# Shaping a minibinder against a Burkholderia NUDIX hydrolase

How does a small helical protein grip a surface that mixes greasy side chains, exposed backbone and charges? It must cover the nonpolar parts without crowding them, and give partners to the polar groups it buries. This site on a NUDIX hydrolase from Burkholderia territorii poses that problem to a 64-residue minibinder. All structures and outcomes here are computed, with no measured affinities behind them.

Target sequence: MPNSLDVAELSVRPIIAVAGVVLRDDRVLLVRRAHAPDAGRWCFPGGKIERGESIECSVVRELNEETGIDVRAGQLLDVATVLDYSSGNEIFQHYIVLLLLCQWLRGEPVAGDDALDAAWFDIPGLSAVDLVSCIDIVNMTERAIASEYRSGGAQVGCCSEWDPRRRWG

Starting binder: SELSFKTYIEALRQIVQFMRSSINKKKLKQIIEILQYYAYEEVESEEEQEEAKKARQEFMEESQ

This is the structural model for those sequences.
């Protein structure tokens, strides 16, 4: 079957990465990027999948390394293509990013070696934050809220069984 | 920074599963085609070739 892919997108081997969307008390967890693209701007914590690592283990590890927070990996929210151009319209880096909803288990954000900062941001007014341009942080946060709301519909009947202070296995 | 055959196959399986419930299938199909292309190029051994054939068969059967 002929494929409809742009030849330029096939010229650079993609790097598979994960990112975690963590919601807590009408806030979302972000980290401040240390490196291009969008250095100095805020994005979801995440990074490259390591050799032999599952997607779920990768996102848990990255969130811990970058923010010190422990999470449980949840469902995939979206998949994004991020093309980083260094100069002259040539693709320098090609990322395929799997964006996962992640459940906060414990901890408060403390920036790791690969992040300049880590913090909770109020979701109302998130669009005023100096966010990366490569991923629509506001839209993805809204999708994450909708996803948790749907899965949490039964929570009204089971709220007494769930305690955020306990580890979720 | 080295990517392995298993990394591409794992990503493919997750994206195919996600596509079944997604409205935006066109974007996902393009990503899947890119990953399939590179998954085959990363195969070095006869053992990996057999794993790739099996994973591709499963992907084709699950792809709709």
């Amino acid at each position: 079957m002929p494929n409809s892919l742009d030849v330029a997108e096939l010229s650079v081997r993609p790097i598979i990465a994960v990112a975690g969307v963590v919601l807590r008390d009408d806030r979302v967890l972000l980290v401040r990027r240390a490196h291009a693209p969008d250095a100095g701007r805020w994005c979801f914590p995440g990074g490259k999948i390591e050799r032999g690592e599952s997607i779920e283990c990768s996102v848990v590890r990255e969130l811990n390394e970058e923010t010190g927070i422990d999470v449980r990996a949840g469902q995939l929210l979206d998949v994004a293509t991020v093309l980083d151009y260094s100069s002259g319209n040539e693709i320098f880096q090609h990322y395929i990013v799997l964006l996962l909803l992640c459940q906060w288990l414990r901890g408060e954000p403390v920036a790791g070696d690969d992040a300049l900062d880590a913090a909770w941001f109020d979701i109302p007014g998130l669009s005023a934050v100096d966010l990366v341009s490569c991923i629509d942080i506001v839209n993805m946060t809204e999708r994450a809220i909708a996803s948790e709301y749907r899965s949490g519909g039964a929570q009204v009947g089971c709220c007494s069984e769930w305690d955020p202070r306990r580890r979720w296995g | 920074s080295e990517l392995s055959f298993k990394t591409y196959i794992e990503a493919l399986r997750q994206i195919v599963q996600f596509m079944r419930s997604s409205i935006n299938k066109k974007k996902l199909k393009q990503i899947i085609e890119i990953l399939q292309y590179y998954a085959y190029e990363e195969v070095e051994s006869e053992e990996e070739q057999e794993e790739a054939k099996k994973a591709r068969q499963e992907f084709m059967e699950e792809s709709q």

Each step makes substitutions in the working design, the best binder so far, and is judged against it.

## Phe18Trp

Phe18, in the binder's first helix, rests on target Leu76, Leu77 and Asp78. How does a larger ring fare?

Predicted affinity decreases sharply, and no reliable pose emerges. Tryptophan is probably too bulky for this spot.

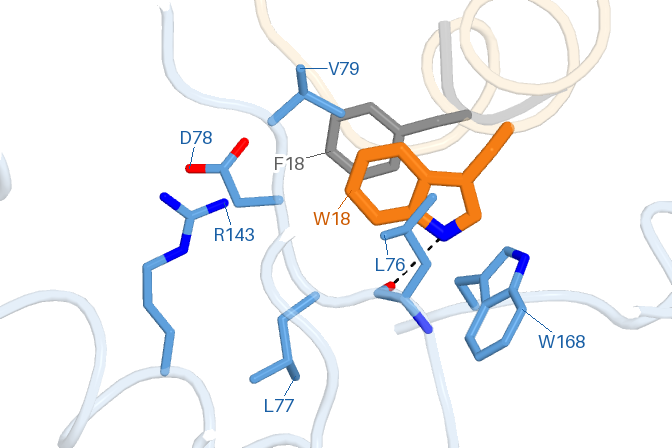
Phe18Trp near target Leu76, Leu77, Asp78 and Val79, with the old side chain gray, the new one orange and target residues blue. In every panel, a dashed line is a polar contact in that particular model; the text counts only contacts that most of the models share.

## Gln30Leu + Leu35Phe

In the second helix, Gln30 grazes target Ser4 and Leu5, while Leu35 packs against target Ile96. What does added hydrophobicity do?

The pair strongly underperforms in silico, leaving the binder's placement uncertain. Phenylalanine may crowd Ile96, but either substitution could be responsible.

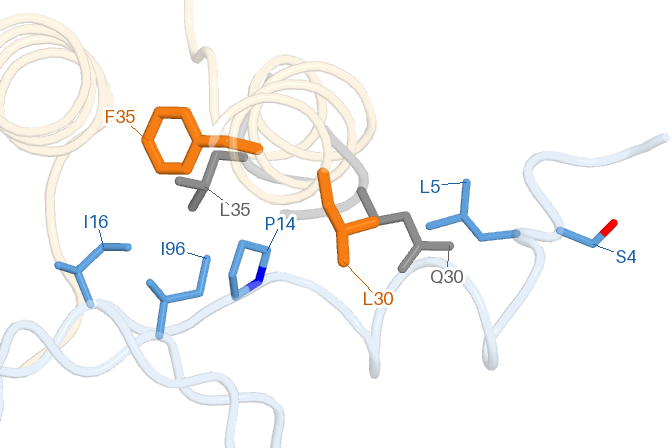
Gln30Leu + Leu35Phe with target Ser4, Leu5 and Ile96.

## Phe18Leu + Ile34Thr

Phe18 covers target residues 76 to 78, and Ile34 meets target Leu5, Pro14 and His94. What happens when both shrink?

Predicted affinity increases, and this becomes the working design. Leu18 keeps the ring's partners, while Thr34 only brushes target Pro14 and Ile96. Some first-helix contacts fade, including binder Tyr8's backbone hydrogen bond. Leucine may fit more easily, though the contacts do not explain the gain.

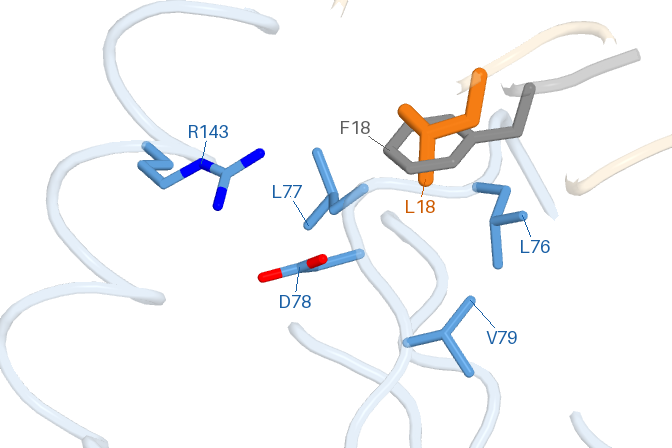
Phe18Leu beside target Leu76, Leu77 and Asp78.

## Ala11Lys

Ala11, in the first helix, lightly touches target Ile55 and Leu98. Is there a place here for a long, charged side chain?

The substitution is computed to be highly unfavorable, with no dependable pose. Lysine probably forces both bulk and charge into a tight, nonpolar space.

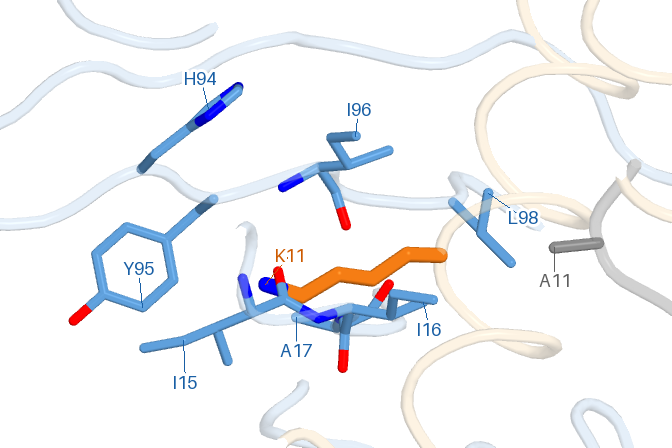
Ala11Lys laid onto the earlier design's pose, near target Ile16, Ile96 and Leu98.

## Ser4Glu + Leu35Val

Ser4, early in the first helix, has no lasting target contact, and Leu35 lies against target Ile96. What comes of adding a charge and shortening the leucine?

The predicted effect is strongly negative, and the complex cannot be placed with confidence. Valine may fall short of Ile96, although this step cannot separate the substitutions.

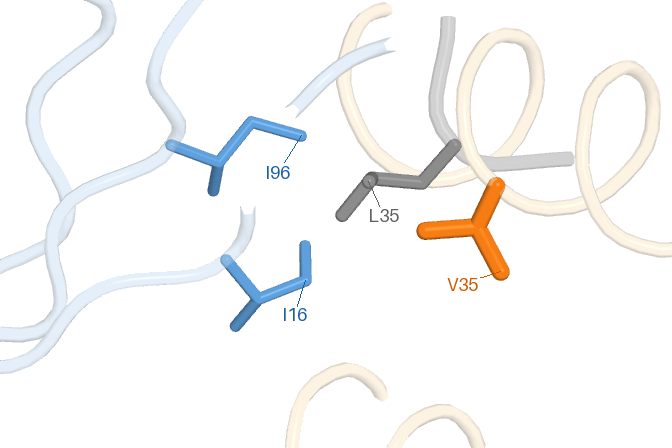
Leu35Val with target Ile16 and Ile96.

## Thr7Ile + Glu10Gln + Ile15Leu + Tyr38Ala

Thr7 touches target Ile49. Glu10 packs on target Ile55 and hydrogen-bonds to its backbone, close to the like charge of target Glu56. Ile15 meets target Val79, and Tyr38 covers target Arg13 and Pro14. How do these substitutions combine?

The variant outperforms the working design in silico and replaces it. Ile7 adds target Ile16, Leu15 adds target Leu98, and Ala38 retains only Pro14. Gln10 keeps its contacts, packs on target Ser54 and gains a hydrogen bond to the backbone of target Glu53. Binder Tyr8 regains its bond to the Pro14 backbone, while binder Leu28 and Glu41 lose contacts. Less repulsion and fuller packing plausibly help, but no single substitution can be credited.

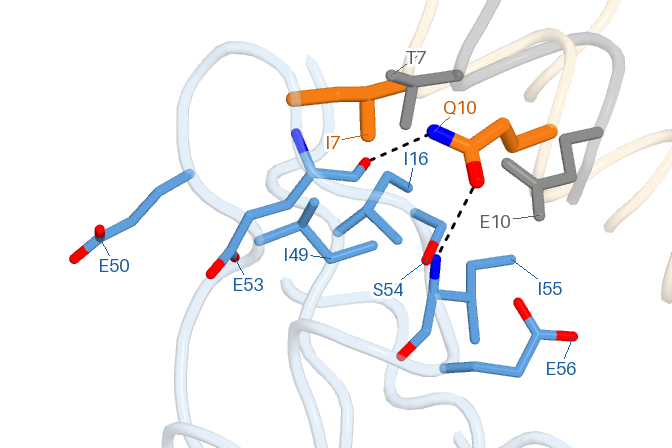
Thr7Ile + Glu10Gln among target Ile16, Ile49, Glu53, Ser54, Ile55 and Glu56.

## Leu18Arg + Glu42Ile

Leu18 packs on target Leu76, Leu77 and Asp78, while Glu42, in the second helix, forms a salt bridge with target Arg13. What follows from adding one charge and removing another?

Predicted affinity decreases steeply. Arg18 keeps only Leu76 and makes no salt bridge with Asp78. Ile42 merely packs on Arg13, and binder Gln10 lets go of target Ile55. Lost packing at position 18 and the lost charge pair are both possible causes.

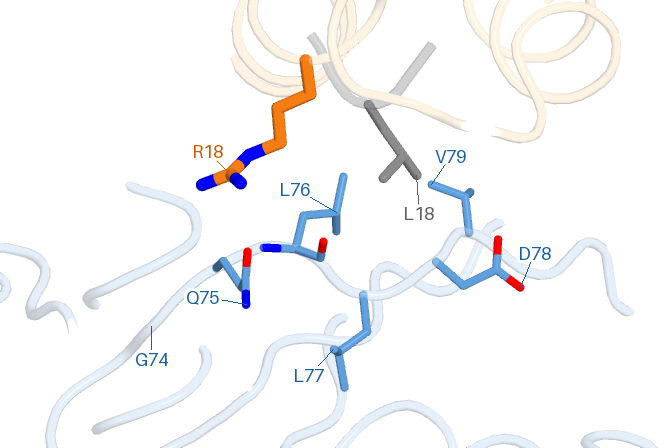
Leu18Arg near target Leu76, Leu77 and Asp78.

## Arg56Leu

Arg56, in the binder's third helix, makes no steady contact with the target. Does its identity matter?

The substitution is computed to be unfavorable. Leu56 also stays clear of the target, and binder Leu15 loses target Leu98. An effect on the binder's own fold is possible, but the contacts give no clear explanation.

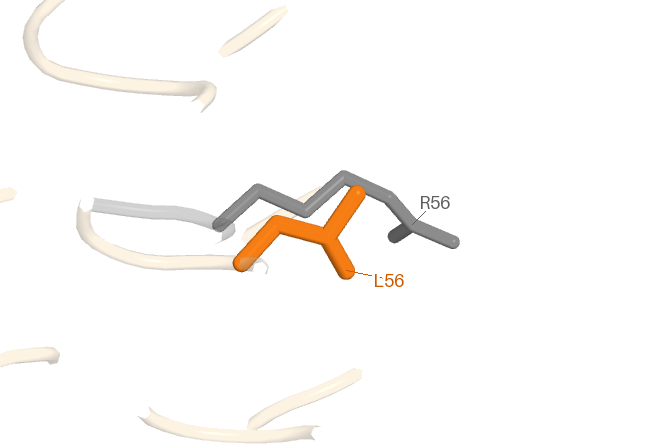
Arg56Leu, with no target residue close enough to be drawn.

## Lys6Arg + Gln30Leu + Ile31Phe + Leu35Ile

Lys6 has no regular partner, and Gln30 skims target Ser4. In the second helix, Ile31 packs on target Val79 and Ile96, and Leu35 also meets Ile96. How does the interface respond?

The set underperforms badly in silico and yields no trustworthy pose. Reshaping both side chains over Ile96 may spoil the fit, though the cause is not isolated.

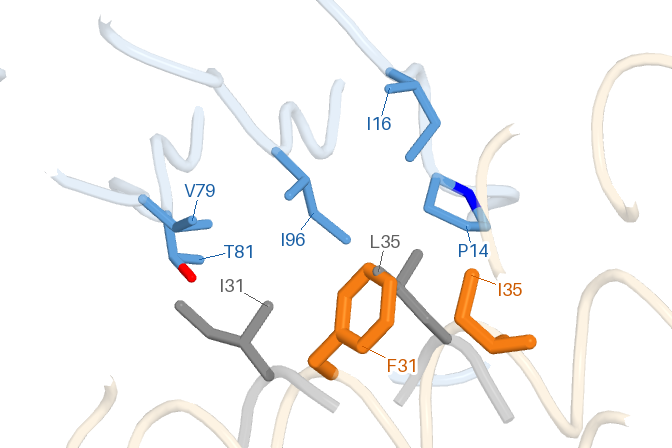
Ile31Phe + Leu35Ile with target Val79, Thr81 and Ile96.

## Ile7Thr + Tyr37Phe

Ile7 sits on target Ile16 and Ile49, and second-helix Tyr37 just reaches target Leu10. What is the effect of restoring threonine and removing the tyrosine hydroxyl?

Predicted affinity is essentially unchanged, so the working design stays. Thr7 keeps both partners, Phe37 packs on target Ala8, and binder Leu15 loses target Leu98. Either branched side chain seems to serve at position 7.

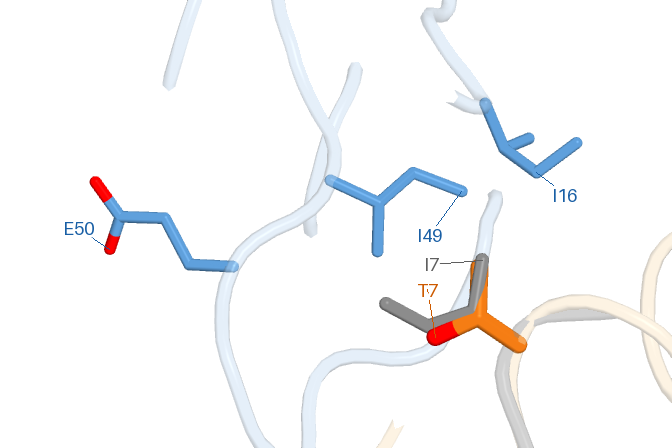
Ile7Thr beside target Ile16 and Ile49.

## Glu42Ala

Glu42 pairs with target Arg13. How much does that salt bridge contribute?

The predicted effect is neutral, and the substitution is not kept. Ala42 scarcely reaches Arg13. Charge pairs exposed to water often add little, which points toward Leu18Arg as the trouble in Leu18Arg + Glu42Ile, although isoleucine is not tested alone.

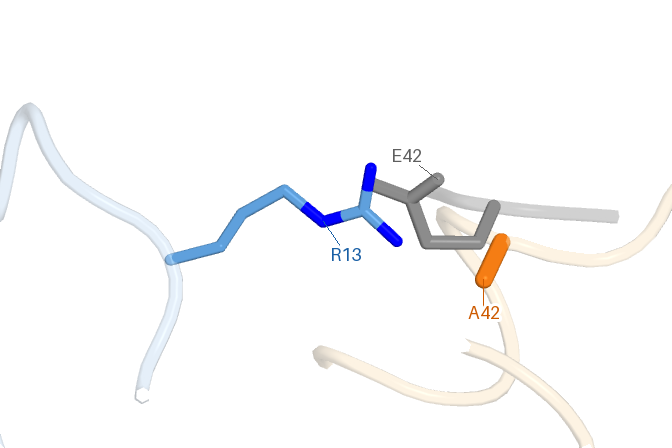
Glu42Ala next to target Arg13.

## Ile31Phe

Ile31 lies against target Val79 and Ile96. What does an aromatic ring do here on its own?

It is computed to be very unfavorable, and no convincing pose remains. The ring probably cannot fit between the helix and the target's strands. This substitution alone could account for the earlier result with Lys6Arg + Gln30Leu + Ile31Phe + Leu35Ile.

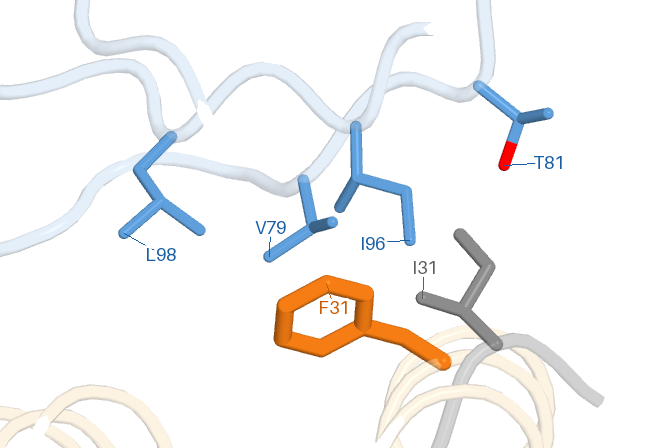
Ile31Phe with target Val79, Thr81, Ile96 and Leu98.

## Lys27Leu + Leu35Tyr

Lys27, in the second helix, forms a salt bridge with target Asp78 and a hydrogen bond to the backbone of target Val79. Leu35 contacts target Ile96. How do leucine and tyrosine compare?

Predicted affinity decreases greatly, and the pose becomes unreliable. Leucine cannot make lysine's polar bonds, and tyrosine may crowd Ile96. Either could explain the loss.

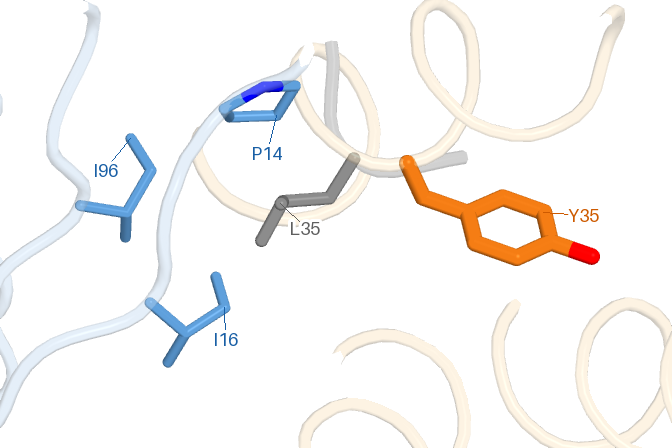
Leu35Tyr near target Pro14, Ile16 and Ile96.

## Leu18Tyr + Ile31Glu

Leu18 covers target residues 76 to 78, and Ile31 spans target Val79 and Ile96. What do more polar side chains bring?

The predicted effect is negative and large. The binder shifts, Tyr18 holds only target Leu76, and binder Gln10 loses its bond to the target Ile55 backbone. Glu31 keeps Val79 and hydrogen-bonds to target Thr81, but leaves Ile96. The new bond apparently cannot repay the lost packing.

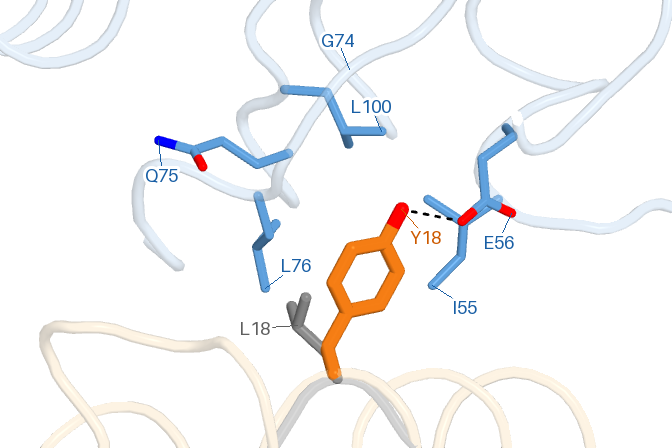
Leu18Tyr, with the old binder laid onto the new pose, near target Ile55, Glu56 and Leu76.

## Ser4Glu

Ser4 still lacks a steady target partner. What does glutamate do there by itself?

The variant performs about equally in silico and is not adopted. Glu4 only grazes target Arg13 and Arg51, and binder Thr34 picks up target Val7. This implicates Leu35Val in the earlier Ser4Glu + Leu35Val result, though the working design has changed since.

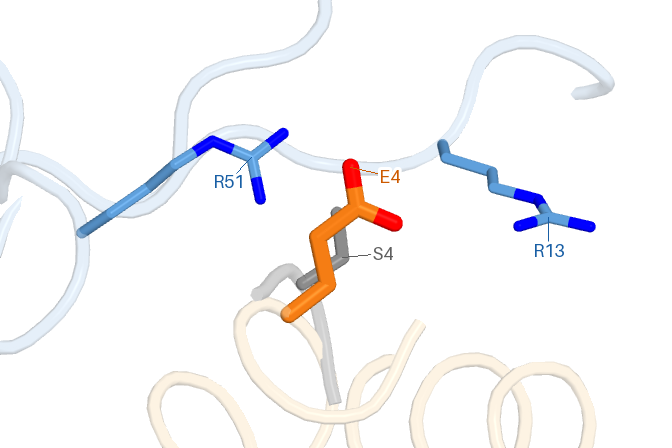
Ser4Glu near target Arg13 and Arg51.

## Glu33Val

Glu33, in the second helix, has no persistent target contact in the working design. Does a nonpolar replacement change anything?

Predicted affinity holds about level, and glutamate stays. Val33 finds no partner either. Binder Leu15 again loses target Leu98, suggesting that this contact is dispensable.

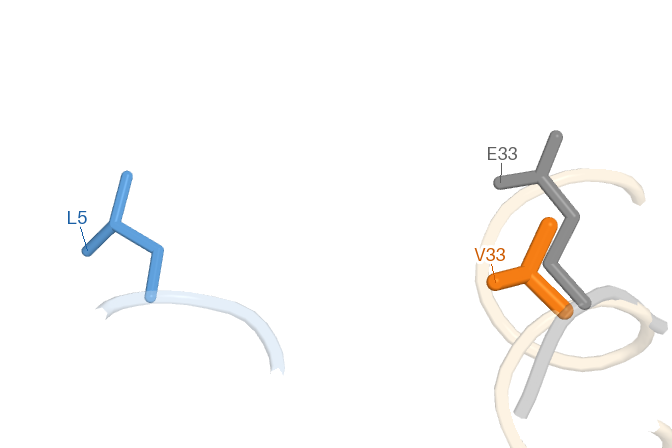
Glu33Val with target Leu5.

## Gln14Ala

Gln14, in the first helix, packs on target Ile55 and hydrogen-bonds to target Glu56. What happens when it is cut back to a methyl group?

The substitution is computed to be favorable and enters the working design. Ala14 lightly touches target Ile55 and Leu76, and the hydrogen bond is gone. The contacts do not explain the gain, but alanine may stabilize the helix or relieve crowding.

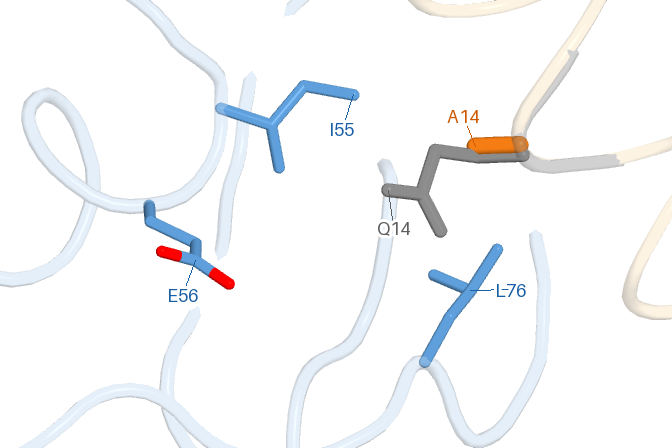
Gln14Ala beside target Ile55, Glu56 and Leu76.

## Tyr8Gln + Tyr37Met

Tyr8, in the first helix, packs on target Pro14 and Ile16 and hydrogen-bonds to the Pro14 backbone. Tyr37 now has no steady contact. How do flexible side chains compare with these rings?

They underperform by a wide margin in silico. Gln8 hardly reaches Pro14 or Ile16 and makes no backbone bond, while Met37 stays unengaged. Binder Ala11 gains packing on Ile16. Losing Tyr8 is the likelier cause, though it is not tested alone.

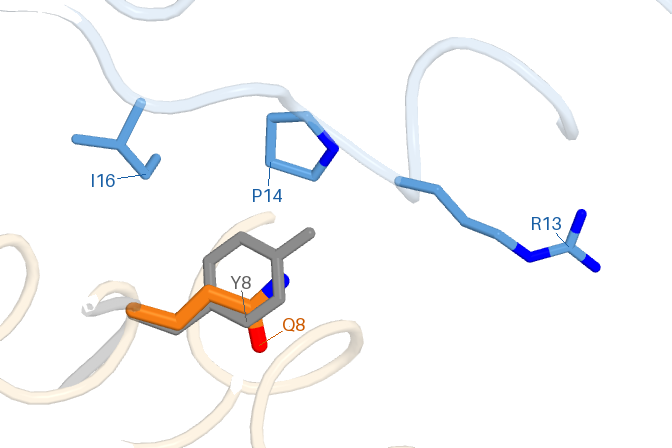
Tyr8Gln with target Arg13, Pro14 and Ile16.

## Leu15Phe + Ile31Tyr + Leu35Gln + Glu42Asp

Leu15 meets target Val79 and Leu98, Ile31 meets target Val79 and Ile96, and Leu35 shares Ile96. Glu42 pairs with target Arg13. What results from substituting them all?

Predicted affinity decreases drastically, with no credible pose. Tyr31 may repeat the crowding inferred for Phe31, while Phe15 and Gln35 could further disturb the nonpolar patch.

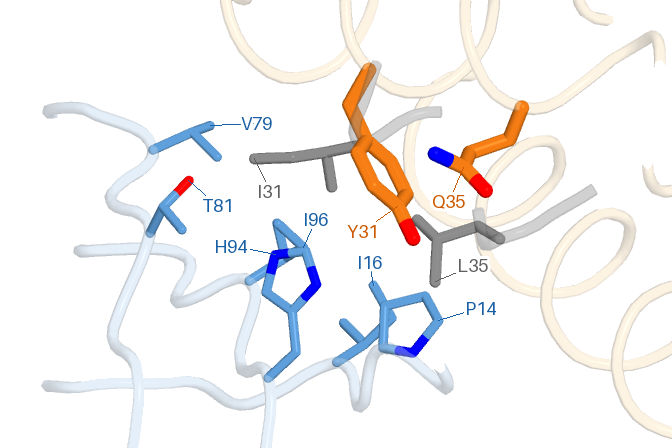
Ile31Tyr + Leu35Gln among target Val79, Thr81, His94 and Ile96.

## The resulting design

The best design carries Thr7Ile + Glu10Gln + Gln14Ala + Ile15Leu + Phe18Leu + Ile34Thr + Tyr38Ala. It far outperforms the starting binder in silico, and its interface is predicted with confidence.

Final binder: SELSFKIYIQALRALVQLMRSSINKKKLKQIIETLQYAAYEEVESEEEQEEAKKARQEFMEESQ

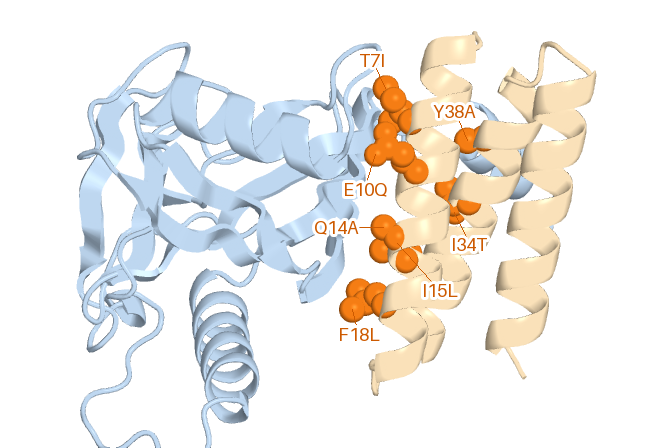
The whole final complex, with the target pale blue, the binder pale orange and side chains that differ from the start as orange spheres.

## What this target wants

The predictions favor a core of medium-sized aliphatic side chains. Binder Leu15, Ile31 and Leu35 cover the target strands at Val79, Ile96 and Leu98, and binder Leu18 covers target residues 76 to 78. Binder position 7 accepts isoleucine or threonine against target Ile16 and Ile49, while alanine is preferred at 11 and 14.

Around that core, the favored designs bond to the target's backbone: binder Tyr8 to Pro14, neutral Gln10 to Glu53 and Ile55, and Lys27 to Val79, alongside its salt bridge with Asp78. Support for these residues comes from combined substitutions. Binder positions 4, 33 and 42 appear tolerant.

The predictions argue against tryptophan at binder position 18, lysine at 11, phenylalanine at 31 and leucine at the distant position 56. They also discourage charges at 18 or 31 and any replacement tried for Leu35, although these appear only in combinations. On this surface, a close fit seems to matter more than extra bulk.